# Fitting an antibody to a greasy, charged site on an IPT/TIG domain

This site asks for two kinds of chemistry at once. Aromatic and aliphatic side chains, which gain from being covered, lie among lysines and aspartates, which resist losing water unless offered a polar partner. The target is an IPT/TIG domain-containing protein from Braconidae, and the binder is an antibody Fv.

Target sequence: MTACEIGIYPALPLQTPCIKAISPSEGWTSGGSTVIIIGEHFFDGLQVVFGSMLVWSELITDHAIKVQTPPRQAPGVVEVTLSYKSKQFCKGSPGRFVYVCK

Starting Fv: VH: QVQLVQSGAEVKKPGASVKVSCKASGYKSKSFESSWVRQAPGQGIEWMGWINTALGENNYAQKVQGRVTMTTDRSTSTAYMDLRSLRSDDTAVYYCARPGSGSYTRSGNWGYILVWGQGTTVTVSS VL: DVVMTQSPLSLPVTLGQPASISCRSSQSLVEINGHTFLNWFQQRPGQSPRRLIYKVSSLYSGVPDRFSGSGSGTDFTLKISRVEAEDVGFYYCMQILLDSWTFGGGTKVEIK

All structures and outcomes here are computed, and none has been confirmed by experiment. Each variant is built on and compared with the incumbent, the best design so far. Numbering runs sequentially along each chain. Binder residues are marked VH or VL, and unmarked residues are the target's.

## VH asparagine 52 to serine, VL isoleucine 32 to valine

VH Asn52, in CDR-H2, hydrogen-bonds to Tyr84 and lies against it. VL Ile32, in CDR-L1, touches Ser86. Computed binding goes down. The variant has no reliable placement, so any loss of reach from the shorter side chains is conjecture.

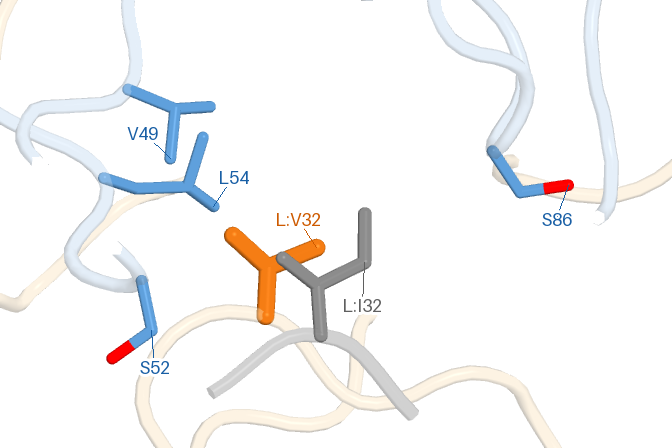
VL isoleucine 32 to valine, overlaid on the earlier pose near Leu54 and Ser86, with the old side chain gray, the new one orange and target residues blue. In every panel, a dashed line is a polar contact in that particular model; the text goes by what most predictions agree on, which may be fewer bonds.

## VH lysine 30 to glutamine, VH tyrosine 104 to leucine

VH Lys30, in CDR-H1, has no lasting contact, while VH Tyr104, in CDR-H3, rests on Trp56. The pair sends computed binding down. Losing an aromatic partner for Trp56 may matter, but the pose is too uncertain to tell.

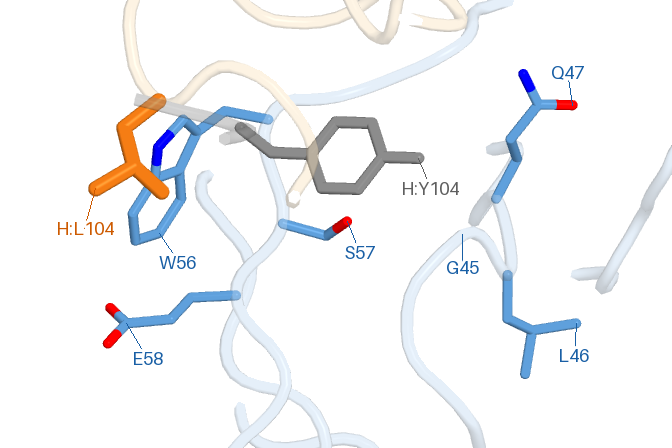
VH tyrosine 104 to leucine, overlaid on the earlier pose near Trp56 and Ser57.

## VL asparagine 33 to leucine, VL phenylalanine 37 to tyrosine, VL isoleucine 96 to aspartate

In CDR-L1, VL Asn33 grazes Ser52 and Leu54, and VL Phe37 leans on Leu54. VL Ile96, in CDR-L3, holds nothing steadily. Computed binding goes up, and this variant becomes the incumbent.

In a shifted pose, VL Leu33 covers Val49, Ser52 and Leu54. VL Tyr37 hydrogen-bonds to Gln47 and meets Lys85, which trades its salt bridge with VH Glu33 for one with VL Asp96. Each replacement plausibly suits its surroundings, though none can be credited alone.

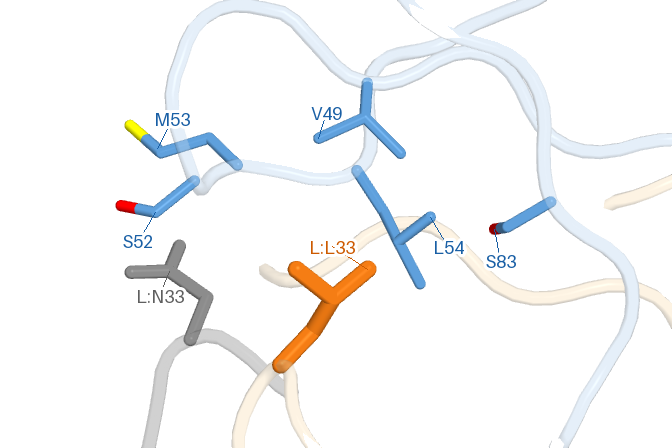
VL asparagine 33 to leucine, beside Val49, Ser52 and Leu54.

## VH tyrosine 27 to serine, VH asparagine 52 to aspartate, VH tyrosine 112 to phenylalanine

VH Tyr27, in CDR-H1, brushes Asp44, and VH Asn52 now only skims Phe43. VH Tyr112, in CDR-H3, sits against Gly45. Together the replacements take computed binding down.

The new contacts look attractive: VH Ser27 hydrogen-bonds to Asp44, VH Asp52 engages Tyr84 and Lys85, and VH Phe112 spreads over Gly45 to Gln47. However, the pose moves and VH Lys28 loses its salt bridge to Glu58, so losses elsewhere may outweigh these gains.

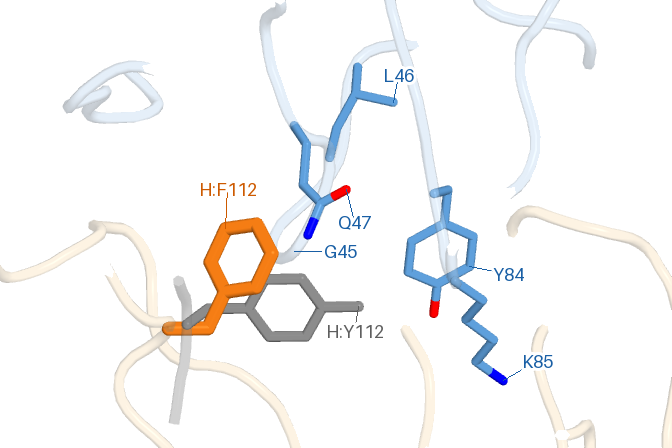
VH tyrosine 112 to phenylalanine, with Gly45, Leu46 and Gln47.

## VL isoleucine 32 to valine, VL leucine 33 to valine, VL leucine 97 to phenylalanine

VL Ile32 just reaches Gln88, VL Leu33 covers Val49, Ser52 and Leu54, and VL Leu97, in CDR-L3, touches Ser86. Here computed binding goes down.

VL Val32 settles against Gln88 and VL Phe97 gains backbone hydrogen bonds to Ser86. But VL Val33 gives up Ser52, and VH Lys28 releases Asp44, Glu58 and Leu59, which may cost more.

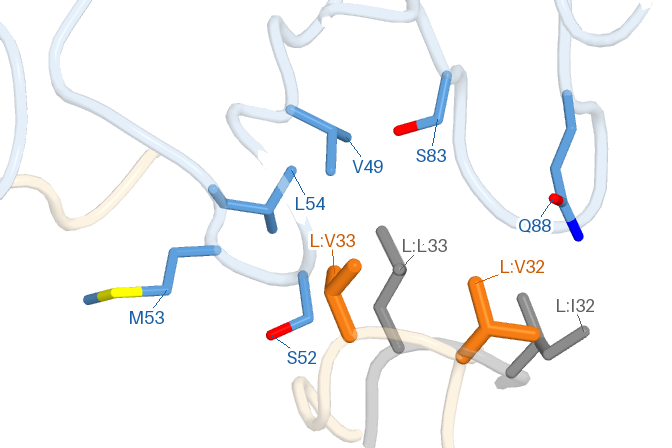
VL leucine 33 and isoleucine 32, each to valine, near Val49, Leu54 and Gln88.

## VH tryptophan 110 to tyrosine, VL isoleucine 32 to valine

VH Trp110, in CDR-H3, lies on Val55 and Trp56, while VL Ile32 has only its glancing contact with Gln88. Computed binding goes up sharply, making this the incumbent.

VH Tyr110 extends the contact to Leu54, and VL Val32 rests on Gln88. Elsewhere, VH Ser31 hydrogen-bonds to Asp62 and VH Ser101 pairs backbones with Leu59. The smaller ring may let CDR-H3 seat better. The valine also appeared in losing variants, which points toward the tyrosine without isolating it.

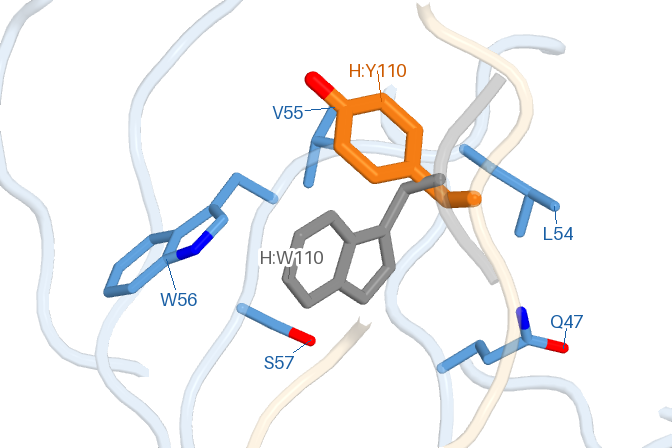
VH tryptophan 110 to tyrosine, against Leu54, Val55 and Trp56.

## VH tyrosine 27 to arginine, VH proline 99 to valine, VH tyrosine 112 to tryptophan

VH Tyr27 now lies against Asp44, VH Pro99 of CDR-H3 covers Asp44 and Gly45, and VH Tyr112 meets Lys85. Computed binding goes far down.

VH Arg27 finds no stable partner despite the nearby acid. VH Val99 keeps only Gly45, and VH Trp112 contacts Gly45 and Gln47 instead of Lys85. CDR-H1 also loses hydrogen bonds to Asp62, suggesting a disturbed fit along this acidic edge.

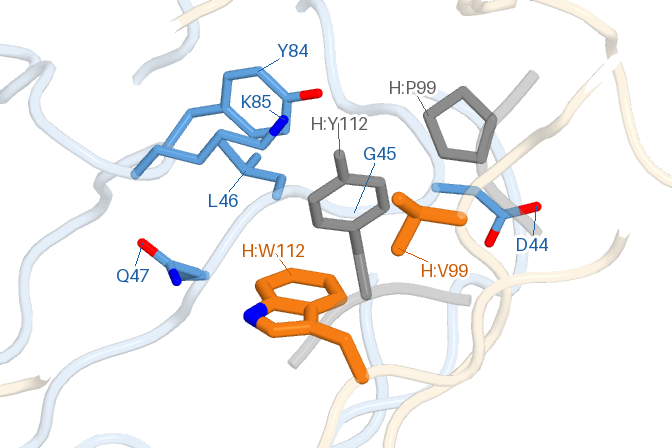
VH tyrosine 112 to tryptophan and proline 99 to valine, near Asp44, Gly45 and Lys85.

## VH threonine 53 to glutamate, VL histidine 35 to phenylalanine

VH Thr53, in CDR-H2, lightly touches Gln15, and VL His35, in CDR-L1, rests on Leu54. The result is a steep step down in computed binding.

VH Glu53 makes a backbone hydrogen bond to Gln15, and VL Phe35 keeps Leu54. The likelier trouble is a pose shift that pulls VH Pro99 off Asp44 and Gly45, and VH Ser101 off Leu59.

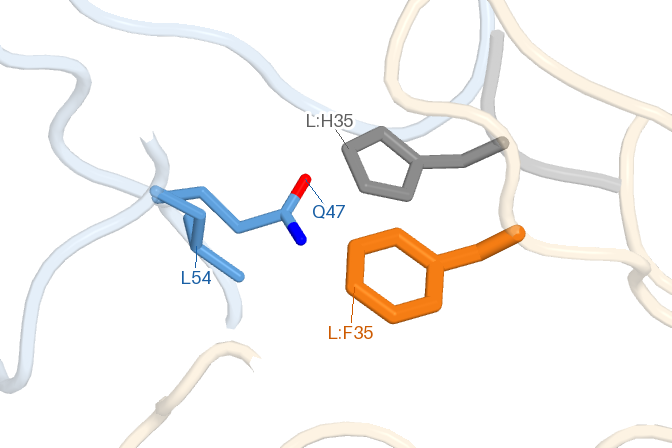
VL histidine 35 to phenylalanine, beside Gln47 and Leu54.

## VH serine 31 to aspartate, VH alanine 54 to asparagine

VH Ser31, in CDR-H1, hydrogen-bonds to Asp62 through both backbone and side chain. VH Ala54, in CDR-H2, sits on Phe43. Computed binding goes down heavily.

VH Asn54 keeps Phe43 and bonds to the His41 backbone, but VH Asp31 and its neighbors let go of Asp62. Repulsion between the two carboxylates is a reasonable guess.

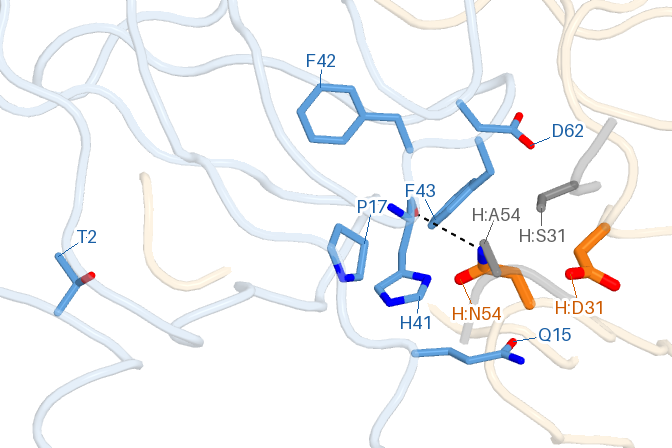
VH alanine 54 to asparagine and serine 31 to aspartate, near His41, Phe43 and Asp62.

## VH serine 29 to proline, VH tyrosine 112 to leucine

VH Ser29, in CDR-H1, hydrogen-bonds to Asp62, and VH Tyr112 leans on Lys85. Computed binding goes a long way down, with no trustworthy pose to inspect. Proline removes hydrogen-bond donors and leucine removes a ring, and either might be responsible.

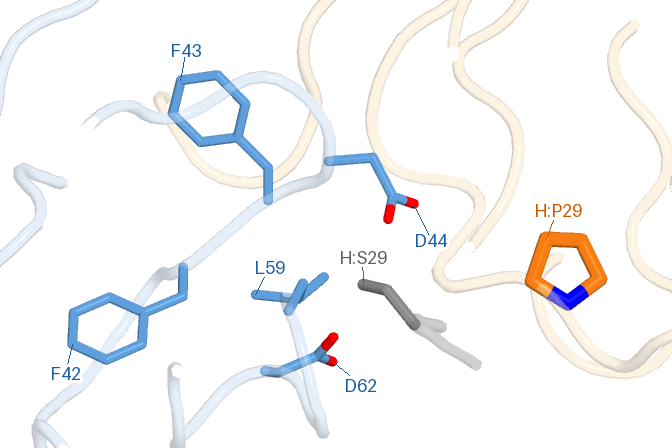
VH serine 29 to proline, overlaid on the earlier pose near Phe43, Asp44 and Asp62.

## VH glutamate 57 to tryptophan, VL aspartate 96 to tyrosine

VH Glu57, in CDR-H2, forms a salt bridge with Lys87, while VL Asp96 is now only marginally touching Lys85. Swapping both acids for rings drives computed binding far down.

VH Trp57 reaches Tyr9, Pro13, Tyr84 and Phe89, but VL Tyr96 finds no steady partner. The pose shifts and CDR-H1 loses bonds to Asp62. Extra hydrophobic contact apparently cannot repay the lost polar pairing.

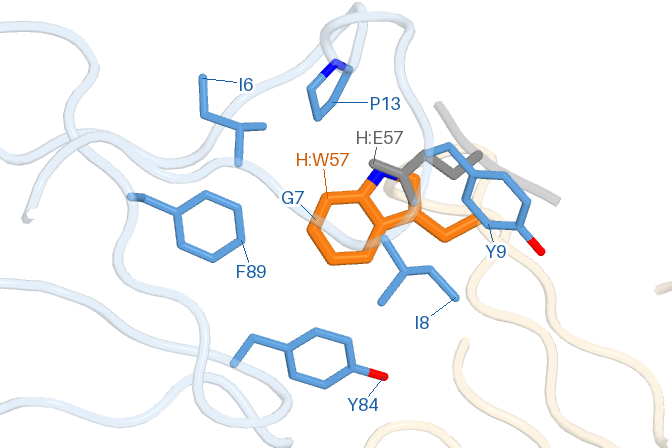
VH glutamate 57 to tryptophan, among Tyr9, Pro13, Tyr84 and Phe89.

## VH serine 31 to asparagine, VL glutamate 31 to aspartate, VL aspartate 99 to isoleucine

VH Ser31 bonds to Asp62. VL Glu31, in CDR-L1, skims Lys85, Ser86 and Gln88, and VL Asp99, in CDR-L3, pairs with Lys87. This combination moves computed binding down.

VH Asn31 touches Asp62 without hydrogen bonding, VL Asp31 only grazes Lys85, and VL Ile99 exchanges the salt bridge for contact with Tyr84. Those missing polar links probably contribute.

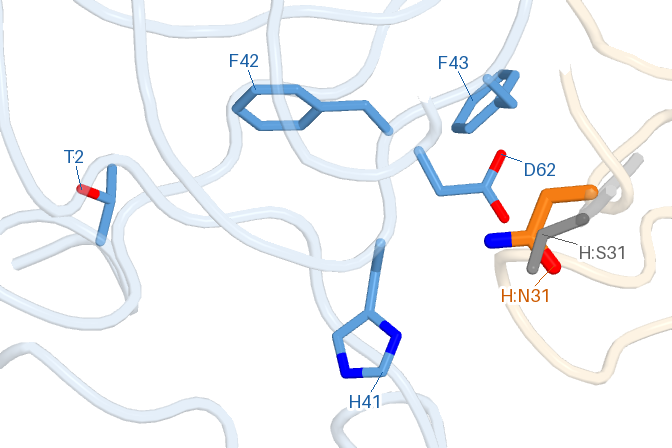
VH serine 31 to asparagine, near Phe43 and Asp62.

## VH glycine 100 to leucine, VL valine 32 to phenylalanine

VH Gly100, in CDR-H3, sits at the fringe of Asp44 and Gly45, and VL Val32 touches Gln88. Computed binding goes up, and the variant takes over as incumbent.

VL Phe32 spans Ser83, Ser86 and Gln88, while VH Leu100 remains peripheral. VH Thr53 and VH Ala54 gain backbone hydrogen bonds to Gln15, although VH Ser29 releases Asp62. Broader coverage by the ring is the visible explanation, but leucine could also help by restricting the loop.

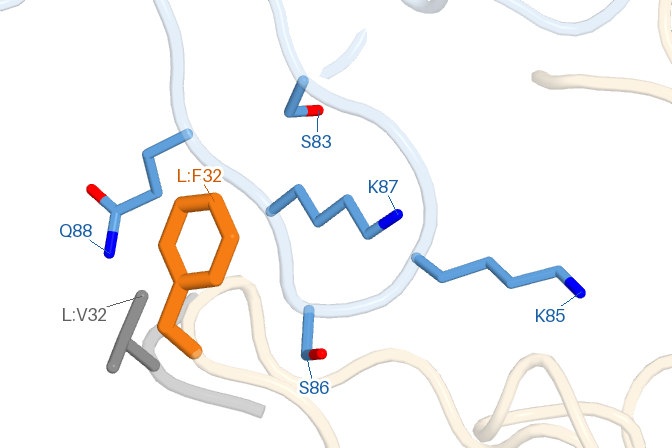
VL valine 32 to phenylalanine, against Ser83, Ser86 and Gln88.

## VH leucine 55 to serine, VL aspartate 96 to glutamate

VH Leu55, in CDR-H2, nestles among Pro17, Phe43 and Phe89 and pairs backbones with Gln15. VL Asp96 makes a backbone hydrogen bond to Lys85. With both replaced, computed binding goes down.

VL Glu96 gains a salt bridge to Lys85, but VH Ser55 leaves the hydrophobic cluster and its neighbors lose Gln15. The leucine seems to anchor this loop.

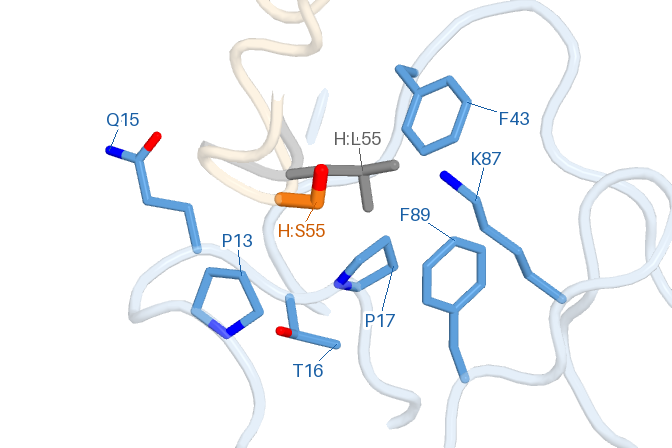
VH leucine 55 to serine, near Gln15, Pro17, Phe43 and Phe89.

## VH alanine 54 to tryptophan, VH asparagine 58 to tryptophan

VH Ala54 touches Phe43 and bonds to Gln15 through its backbone. VH Asn58, also in CDR-H2, has no regular partner. Computed binding goes down sharply.

VH Trp54 contacts both Gln15 and Phe43, while VH Trp58 stays unengaged. VH Thr53 loses Gln15 and CDR-H1 loses backbone bonds to Asp62, perhaps because the added bulk pushes the loops away.

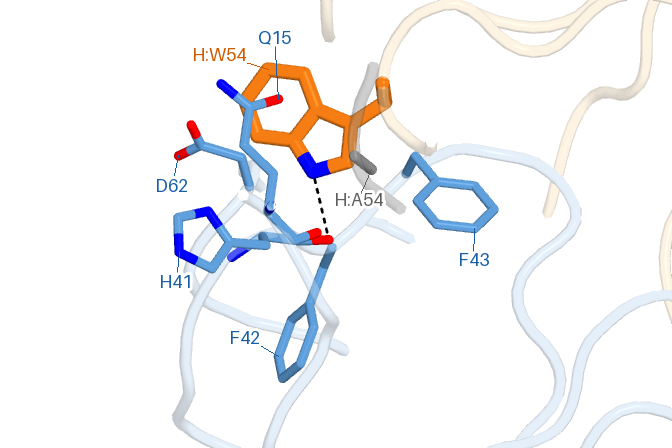
VH alanine 54 to tryptophan, beside Gln15, Phe43 and Asp62.

## VH serine 101 to arginine, VL tyrosine 37 to glutamate

VH Ser101, in CDR-H3, hydrogen-bonds to Asp44 and the Gly45 backbone. VL Tyr37 bonds to Gln47 and lies along Lys85. These charges bring computed binding far down.

VH Arg101 merely brushes Asp44 and Glu58, VL Glu37 holds nothing, and VH Gly102 loses its backbone pairing with Ser57. Nearby opposite charges seem a poor substitute for well-placed hydrogen bonds.

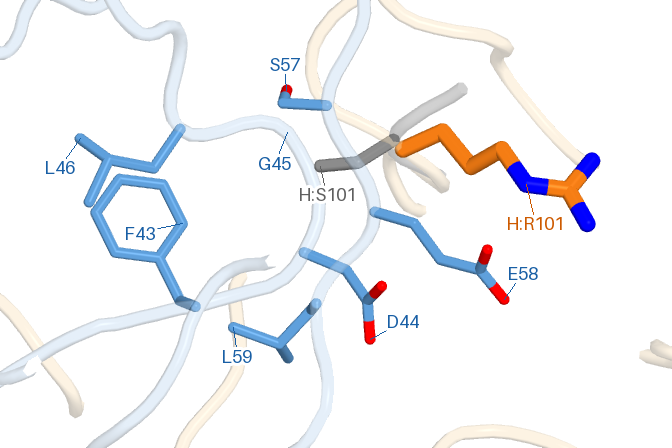
VH serine 101 to arginine, near Asp44, Gly45, Ser57 and Glu58.

## VH leucine 55 to asparagine, VH glutamate 57 to glutamine

VH Leu55 occupies the cluster of Pro17, Phe43 and Phe89, and VH Glu57 pairs with Lys87. The two amides send computed binding steeply down.

VH Asn55 touches only Pro13, VH Gln57 has no steady partner, and the backbone bonds to Gln15 disappear. As with serine, a polar residue at VH position 55 appears to loosen CDR-H2, here compounded by a lost salt bridge.

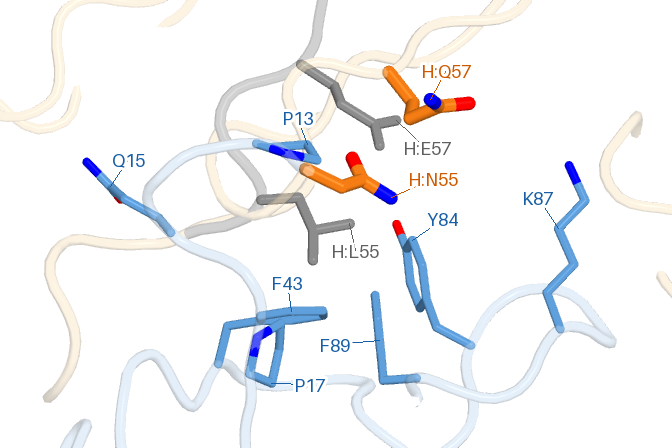
VH leucine 55 to asparagine and glutamate 57 to glutamine, near Pro13, Phe43, Lys87 and Phe89.

## VL phenylalanine 32 to histidine, VL histidine 35 to valine

VL Phe32 covers Ser83, Ser86 and Gln88, and VL His35 rests on Leu54. Computed binding is essentially unchanged, so the incumbent stays.

VL His32 keeps Ser86 and Gln88 and hydrogen-bonds to Ser83, while VL Val35 scarcely reaches Leu54. Either both replacements are tolerated or their effects cancel.

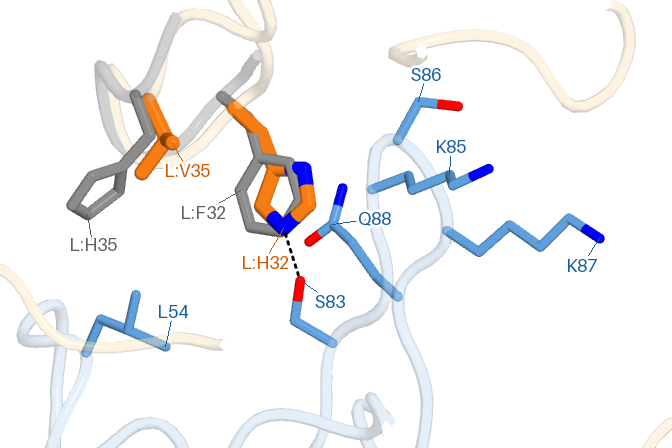
VL phenylalanine 32 to histidine and histidine 35 to valine, near Leu54, Ser83 and Gln88.

## The resulting design

The best design comes from VH glycine 100 to leucine with VL valine 32 to phenylalanine. It also carries VH Tyr110, VL Leu33, VL Tyr37 and VL Asp96. Its computed binding is far above the start's, and its interface is predicted with confidence.

Final Fv: VH: QVQLVQSGAEVKKPGASVKVSCKASGYKSKSFESSWVRQAPGQGIEWMGWINTALGENNYAQKVQGRVTMTTDRSTSTAYMDLRSLRSDDTAVYYCARPLSGSYTRSGNYGYILVWGQGTTVTVSS VL: DVVMTQSPLSLPVTLGQPASISCRSSQSLVEFLGHTYLNWFQQRPGQSPRRLIYKVSSLYSGVPDRFSGSGSGTDFTLKISRVEAEDVGFYYCMQDLLDSWTFGGGTKVEIK

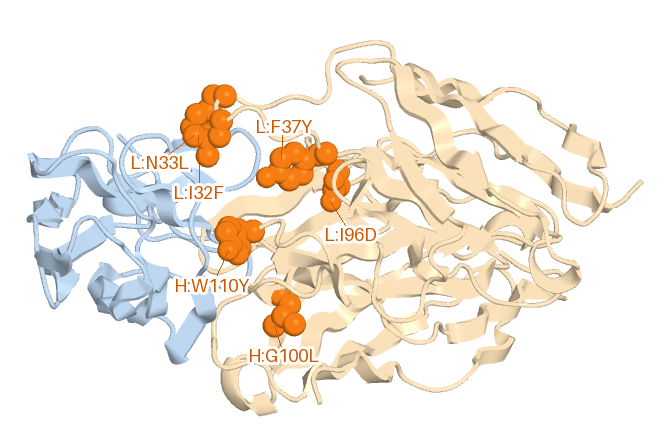
The whole final complex, with the target pale blue, the binder pale orange and side chains that differ from the start as orange spheres.

## What this target wants

Because replacements came in groups, these preferences are inferences. The predictions favor hydrophobic cover from VH Leu55 at Pro17, Phe43 and Phe89, VH Tyr110 across Leu54 to Trp56, and VL Leu33 at Val49. They also favor a ring at VL position 32, over Ser83, Ser86 and Gln88, and tyrosines at VL 37 and VH 112, against Gln47 and Lys85.

The lysines suit acidic neighbors: VH Glu57 and VL Asp99 for Lys87, and VL Asp96 near Lys85. Compact residues at VH 31, 54, 99 and 101 appear to let the loops approach Asp62, Gln15, Asp44 and Gly45, largely for backbone hydrogen bonding.

The predictions argue against a polar residue at VH 55, an acid facing Asp62, extra bulk in CDR-H2, and removing the partners of Lys87. Above all, they disfavor gaining a local contact at the expense of the hydrogen bonds that seat neighboring loops.